A nanobody against a Mesorhizobium DUF982 domain-containing protein

The starting design was a 122-residue nanobody (VHH) that sat against the end of a helix and the following loop in its target, a DUF982 domain-containing protein from Mesorhizobium. All structures and binding effects described here were predicted rather than measured, and may be mistaken.

Target sequence: MNDVWFSEPVVIDFEPSGHRKVSSCFEAVECLDLRWPRRARDRAWRSASRVCRDALDGLRSPTEARKTLRKAAKAAGLLA

Starting nanobody sequence: QVQLQESGGGLVQPGGSLTLSCAASGYPVSHISVGWFRQAPGKENEGVAAIYAYSGSTTYADSVKGRFTISRDNAKDTVYLRMNSLKPEDTAIYYCASGRGLGLNPGLADYWGQGTQVTVSS

This is the structural model for those sequences.
């Protein structure tokens, strides 16, 4: 599997599941698609979804993907 | 290791239609970017259409826009090229290929199929 790894994880708190260390673009897309609260699927969530997918396709850097994921988590009040 | 196998080539009259299939094995098609390329005798390899794995974006050569459609079926691990309004200049061996960031750039292909012949008789 051609995953794209972050230099450092993004730690996201998915209550009641607890903290999740998100270490890659593939893990990020899973969280964005399957765990993200519907109420928090805003502009920042859409941007993170797009950029993480582009990074998996080799079109954007993992640094940019990590930044957009962290931004989306912060906007959603999920950043640990 | 991705293995790619084309099928669906054949002889067709001008204006006709044909659908090519690219069956992927060894890796889910939802995780690979796939492109169709063609080579006519005496000509260089030309990108025709591509679909990116995770974004789902598609791209087409100008010469085939409006006539060809790339699609994929993740459940069948297959990518399709539906070719309509075929012209004699579409005659070529068609190859599917996969690679990170592939688009229509054959230099980025990591894996190639064996090719399938499409002949459009004038």
């Amino acid at each position: 599997m051609n995953d794209v790894w972050f230099s450092e994880p993004v730690v996201i708190d998915f209550e009641p599941s607890g903290h999740r260390k998100v270490s890659s673009c593939f893990e990020a897309v899973e969280c964005l698609d399957l765990r993200w609260p519907r109420r928090a699927r805003d502009r920042a969530w859409r941007s993170a979804s797009r950029v993480c997918r582009d990074a998996l396709d080799g079109l954007r850097s993992p640094t940019e993907a990590r930044k957009t994921l962290r931004k989306a988590a912060k906007a959603a009040g999920l950043l640990a | 290791q991705v293995q790619l196998q084309e099928s669906g080539g054949g002889l067709v009259q001008p204006g006709g239609s044909l659908t090519l299939s690219c069956a992927a094995s060894g890796y889910p098609v939802s995780h690979i970017s796939v492109g169709w390329f063609r080579q006519a005798p005496g000509k260089e390899n030309e990108g025709v259409a591509a679909i990116y794995a995770y974004s789902g974006s598609t791209t087409y050569a100008d010469s085939v826009k409006g006539r060809f459609t790339i699609s994929r079926d993740n459940a069948k691990d297959t990518v399709y090229l539906r070719m309509n309004s075929l012209k004699p200049e579409d005659t070529a061996i068609y190859y599917c290929a996969s690679g990170r960031g592939l688009g229509l750039n054959p230099g980025l292909a990591d894996y190639w199929g064996q090719g399938t012949q499409v002949t459009v008789s004038s």

Numbering runs sequentially along each chain, not by an antibody scheme. The binder's CDR2 gathered around target D57, hydrogen bonding to it through the backbones of A53, Y54 and S55 and the side chain of S55. Binder Y52 lay against target D57 and L59, and binder Y54 against target F26, R53, L56 and D57. In CDR1, Y27 met target M1 and H31 met target F26. In CDR3, R100 and G101 hydrogen bonded to the backbones of target A55 and D57. This design was the first reference, meaning the best design so far, from which each mutant was made and against which it was compared.

The first mutant, Y27W, left the modelled interaction about the same. The tyrosine had touched target M1 and hydrogen bonded to its backbone. Tryptophan kept only the touch, and binder Y54 lost contact with target F26, which suggested that neither lost contact mattered much. The reference kept Y27.

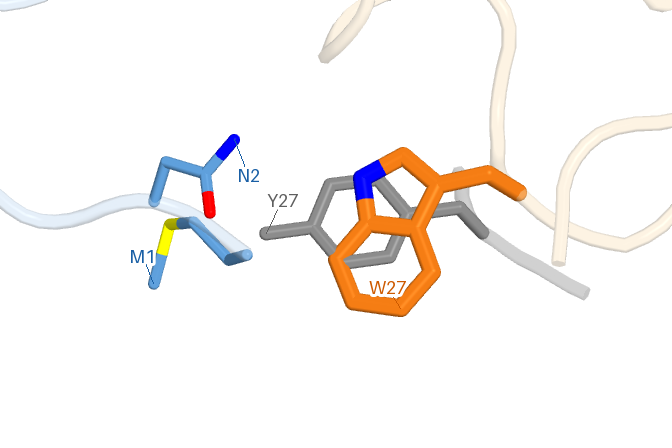
Y27W beside target M1 and N2, with the old side chain in gray, the new one in orange and target residues in blue. These views use one predicted model apiece and draw its polar contacts as dashes; the text counts only contacts that most of the models share.

With Y54F and S57R together, the modelled interaction got stronger. Binder F54 retained the tyrosine's contacts and added target M1. Binder S57 had made no lasting contact, whereas R57 formed a salt bridge with target D54, although it also came near the positive charges of target R50 and R60. The salt bridge plausibly outweighed that repulsion, but this mutant could not separate the two edits. Both entered the reference.

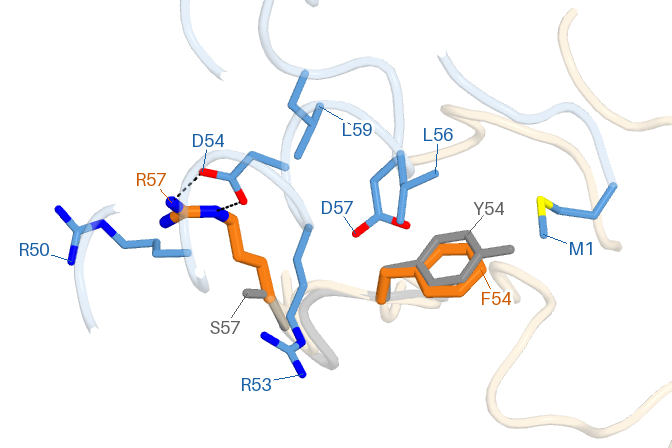
Y54F and S57R, with target M1, R50, R53, D54, L56 and D57.

Combining S33T, Y52H, F54Y and R57G made the modelled interaction far weaker. The edits removed the arginine that paired with target D54 and altered both rings flanking target D57. The mutant could not be placed reliably on the target, so its new contacts were unknown and no single edit could be blamed. None was kept.

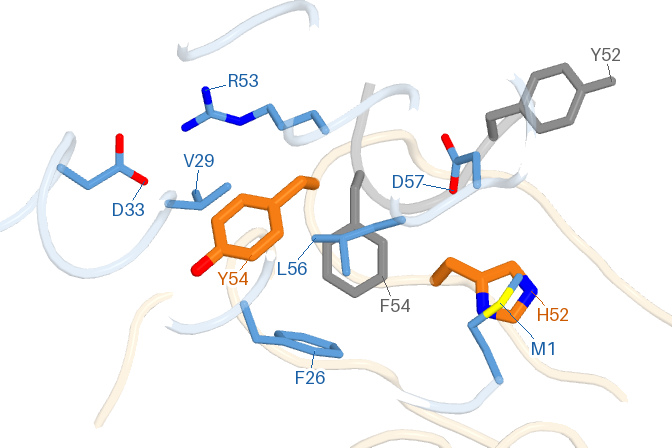
F54Y and Y52H, with target M1, F26, R53, L56 and D57.

R100Q strengthened the modelled interaction and was carried forward. In the reference, the arginine had hydrogen bonded to the backbones of target A55 and L56. Glutamine kept the bond to L56 and exchanged the other for one to the backbone of target N2, against which it also rested. The shorter, neutral amide seemed well suited to linking the helix end with the target's N-terminus.

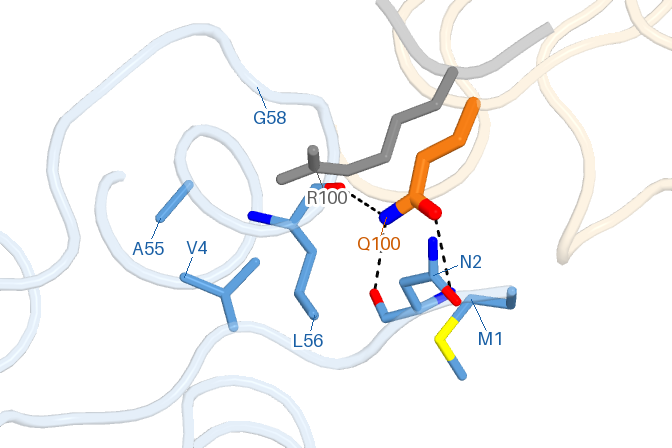
R100Q among target M1, N2, V4, A55, L56 and G58.

After S55T, the modelled interaction was far weaker. The serine had rested against target R53 and bonded to target D57 through both backbone and hydroxyl. Threonine also has a hydroxyl, but its extra methyl group may have crowded this tight turn. There was no dependable model of the complex to confirm that, and S55 stayed.

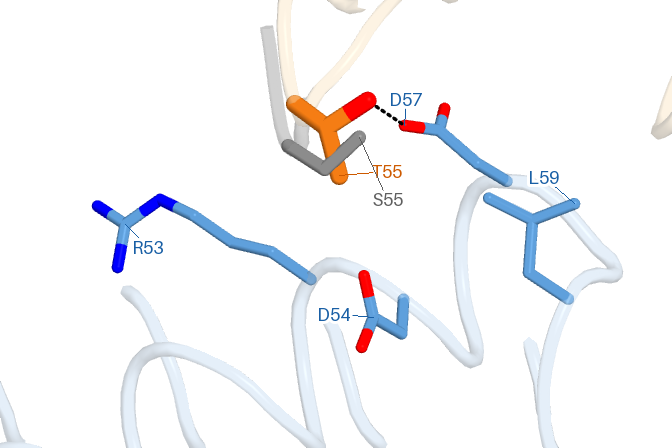
S55T near target R53, D54, D57 and L59.

H31F gave a stronger modelled interaction and joined the reference. The histidine had by then no consistent contact with the target, and phenylalanine only grazed target M1. So small a difference in contacts did not explain the gain.

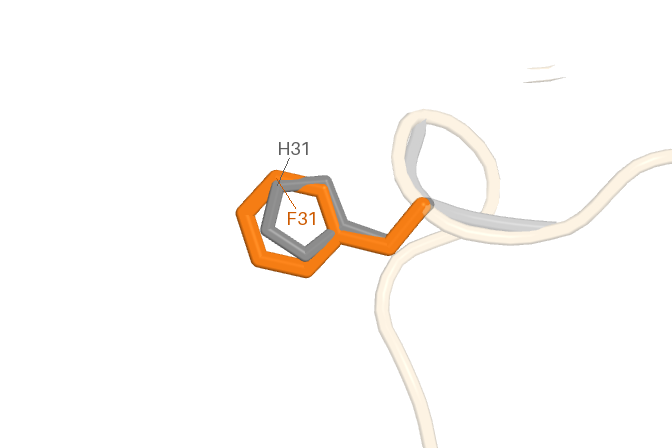
H31F, with no target residue close enough to be drawn.

The pair Y52G and F54M weakened the modelled interaction greatly and was dropped. Glycine removed the ring that had covered target D57 and L59, while methionine put a flexible chain where a flat ring had met target M1, F26, R53, L56 and D57. Loss of aromatic packing was a likely cause, though the mutant's position on the target was uncertain.

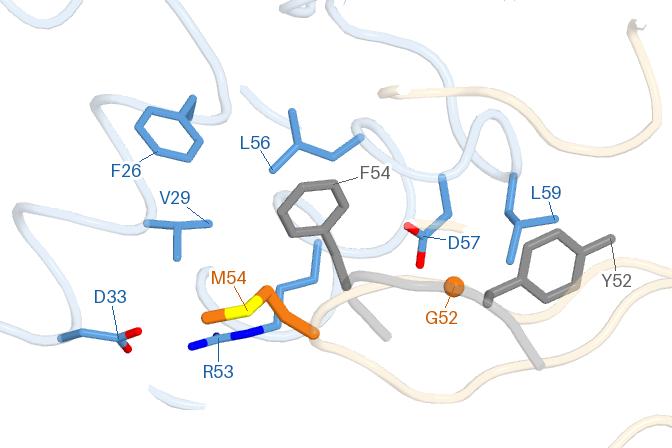
F54M and Y52G, with target F26, R53, L56, D57 and L59.

G101R with G107E made no appreciable difference to the modelled interaction. Binder G101 had only brushed target D57, and the arginine lay against target G58, while binder Q100 gained a contact with target M1. Binder position 107 did not engage the target before or after. The added contacts apparently counted for little, and the reference was unchanged.

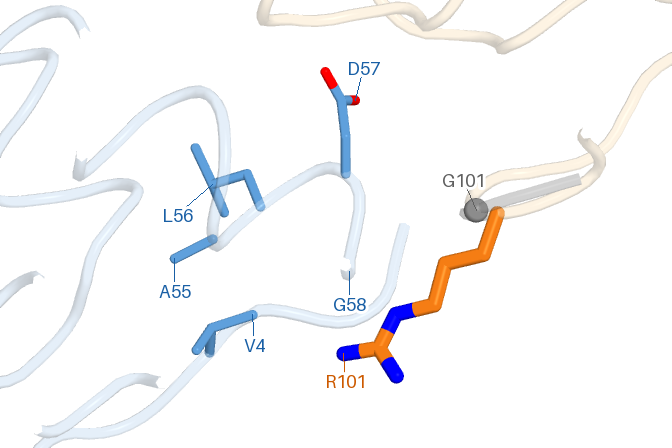
G101R beside target V4, A55, L56, D57 and G58.

The A53M mutant had a much weaker modelled interaction. Methionine preserved the backbone hydrogen bond to target D57 and even added a contact with target M1, so the contacts did not account for the loss. One possibility was that a large side chain strained the CDR2 turn. Alanine was retained.

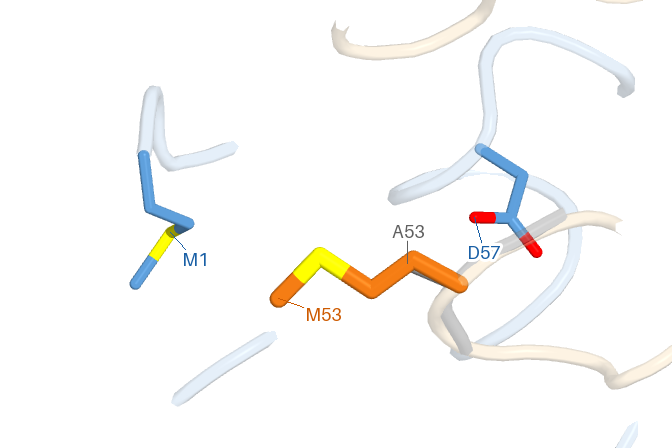
A53M with target M1 and D57.

When S33T, F54Y, R57G and Q100R were made together, the modelled interaction got far weaker. Binder T33 skimmed target D57 just as serine had, but Y54 lost target M1 and G57 lost the salt bridge to target D54. Binder R100 traded target N2 and L56 for A55 and G58. A regained backbone bond between binder G101 and target D57 evidently did not compensate. The losses could not be ranked from this mutant, and it was set aside.

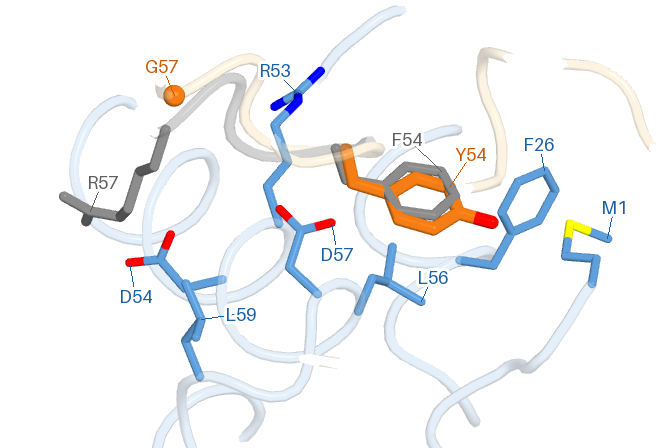
F54Y and R57G, with target M1, F26, R53, D54, L56 and D57.

G101R on its own left the modelled interaction essentially level. The arginine lay along target D57 and G58, and binder S55 picked up a contact with target D54. As before, covering more of this target loop brought no clear benefit, and the reference kept its glycine.

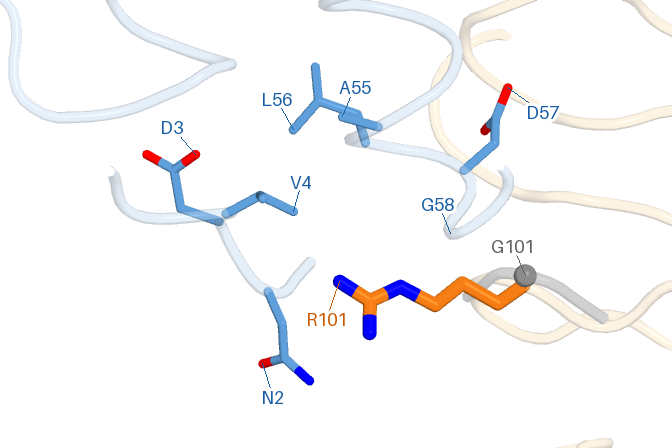
G101R near target N2, D3, V4, D57 and G58.

Y52H and Q100H produced a far weaker modelled interaction, and neither was adopted. Histidine offered a smaller, more polar ring where binder Y52 had covered target D57 and L59. At binder position 100 it replaced the flexible amide that had reached the backbones of target N2 and L56. Either edit could have been responsible, and no trustworthy bound structure emerged.

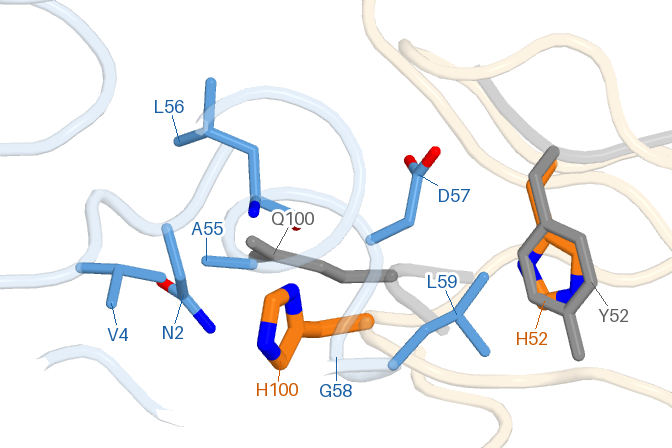
Q100H and Y52H, with target N2, L56, D57, G58 and L59.

With Y27N, A53L, S55K and G56N, the modelled interaction became much weaker. The CDR2 edits all added bulk to the turn around target D57, and S55K removed a hydroxyl that had bonded to it. The binding geometry was unresolved, but the result agreed with the earlier single edits at binder positions 53 and 55. The reference stood.

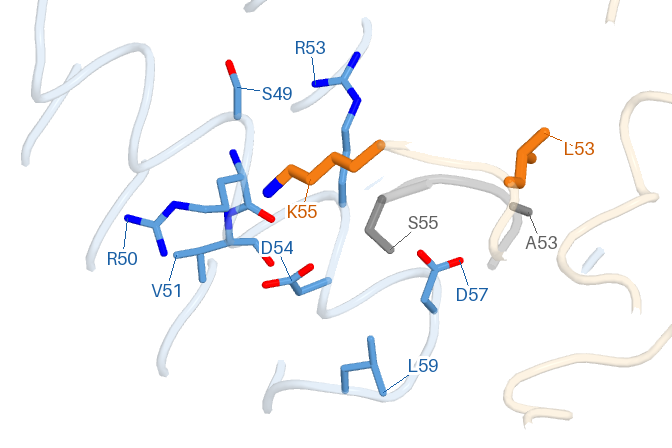
S55K and A53L, laid onto the earlier design's pose, with target R50, R53, D54, D57 and L59.

R57S, a return to the starting residue, made the modelled interaction far weaker. Serine lost the salt bridge to target D54 and found no other partner. This mutant isolated binder position 57 and suggested that reaching D54 was worth much more than any repulsion from target R50 and R60. The arginine remained.

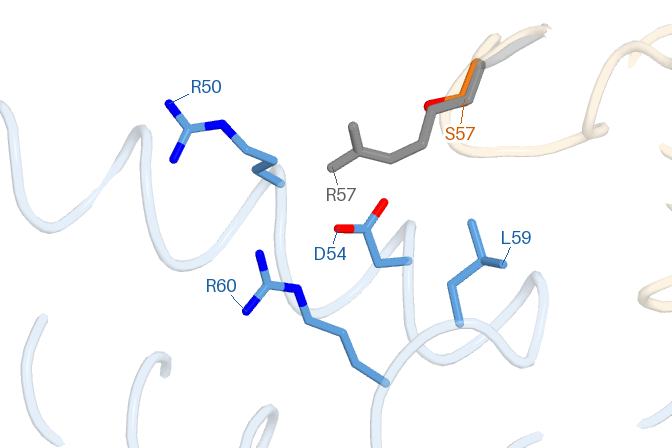
R57S with target R50, D54, L59 and R60.

The mutant carrying Y27S, Y52K, R57Y and G101E showed a far weaker modelled interaction and was discarded. It gave up both the salt bridge to target D54 and the ring over target L59, and it introduced a negative charge at a position that had been near target D57. Any of these might have hurt, but its placement was too uncertain to read new contacts.

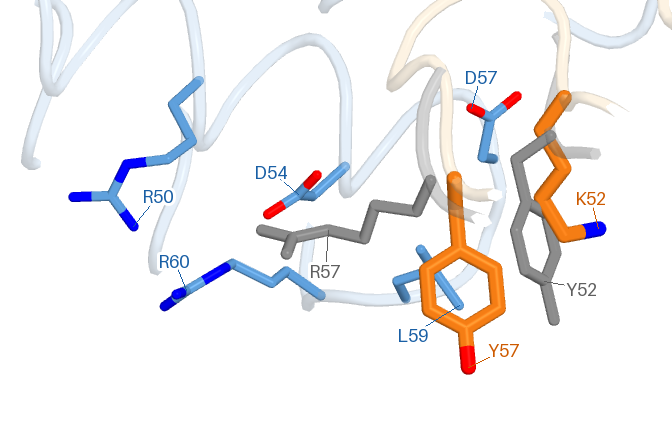
R57Y and Y52K, with target R50, D54, D57, L59 and R60.

Y27Q, S33G, G101R and G107E together made the modelled interaction stronger, and all four passed into the reference. Binder Q27 let go of target M1, G33 lost a marginal contact with target D57, and E107 stayed clear of the interface. Binder R101 lay against target D57 and G58, and binder S55 gained target D54. Since G101R and G107E had been neutral as a pair, the gain probably involved Y27Q, S33G or their interplay with that pair. The contacts did not show how.

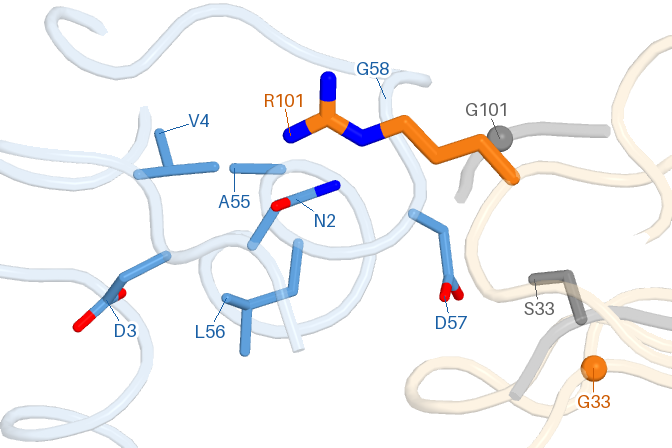
G101R and S33G, with target N2, V4, A55, L56, D57 and G58.

P28S and S30R left the modelled interaction much as it was. Neither CDR1 position held a lasting contact with the target before or after, which fitted the lack of effect. The edits were not kept.

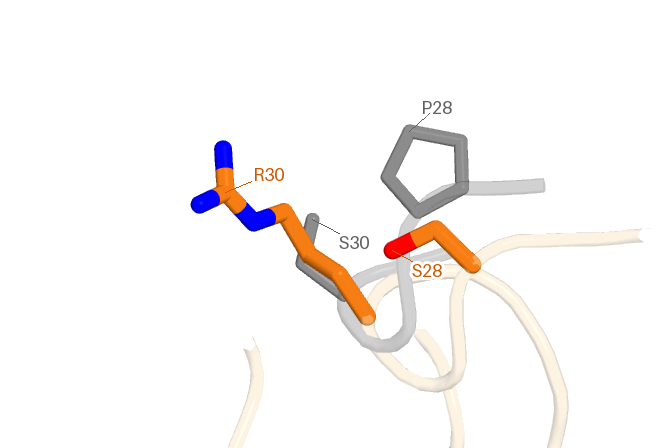
P28S and S30R, with no target residue near enough to be drawn.

The best design overall therefore carried Y27Q, H31F, S33G, Y54F, S57R, R100Q, G101R and G107E. Its modelled interaction was far stronger than that of the starting design, and its interface was predicted with confidence.

Final nanobody sequence: QVQLQESGGGLVQPGGSLTLSCAASGQPVSFIGVGWFRQAPGKENEGVAAIYAFSGRTTYADSVKGRFTISRDNAKDTVYLRMNSLKPEDTAIYYCASGQRLGLNPELADYWGQGTQVTVSS

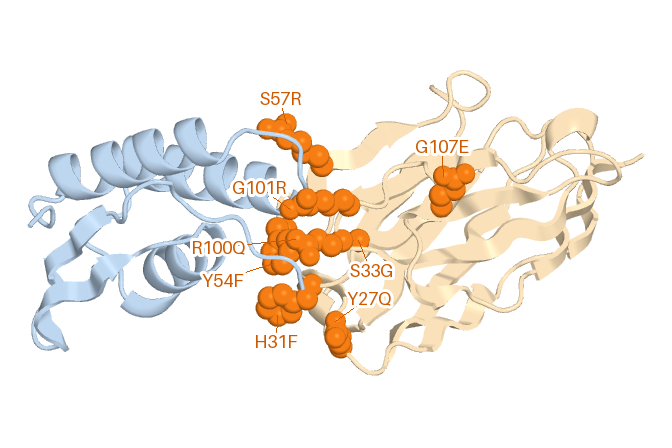
The whole final complex, with the target in pale blue, the binder in pale orange and the side chains that differ from the start as orange spheres.

The predictions favored a binder whose CDR2 cradled target D57 with backbone hydrogen bonds from positions 53 to 55, with a small alanine at 53 and serine at 55. Aromatic rings flanked this turn, binder Y52 over target L59 and binder F54 against target M1, F26, R53 and L56, although neither position was edited alone. Single edits supported arginine at binder position 57, which paired with target D54, and glutamine at 100, which bonded to the backbones of target N2 and L56. Phenylalanine at binder position 31 was also favored, for unclear reasons, while 27, 28, 30, 101 and 107 tolerated change. By these predictions, the things to avoid were extra bulk at binder positions 53 and 55, loss of the salt bridge from 57 and, less certainly, replacement of the rings at 52 and 54.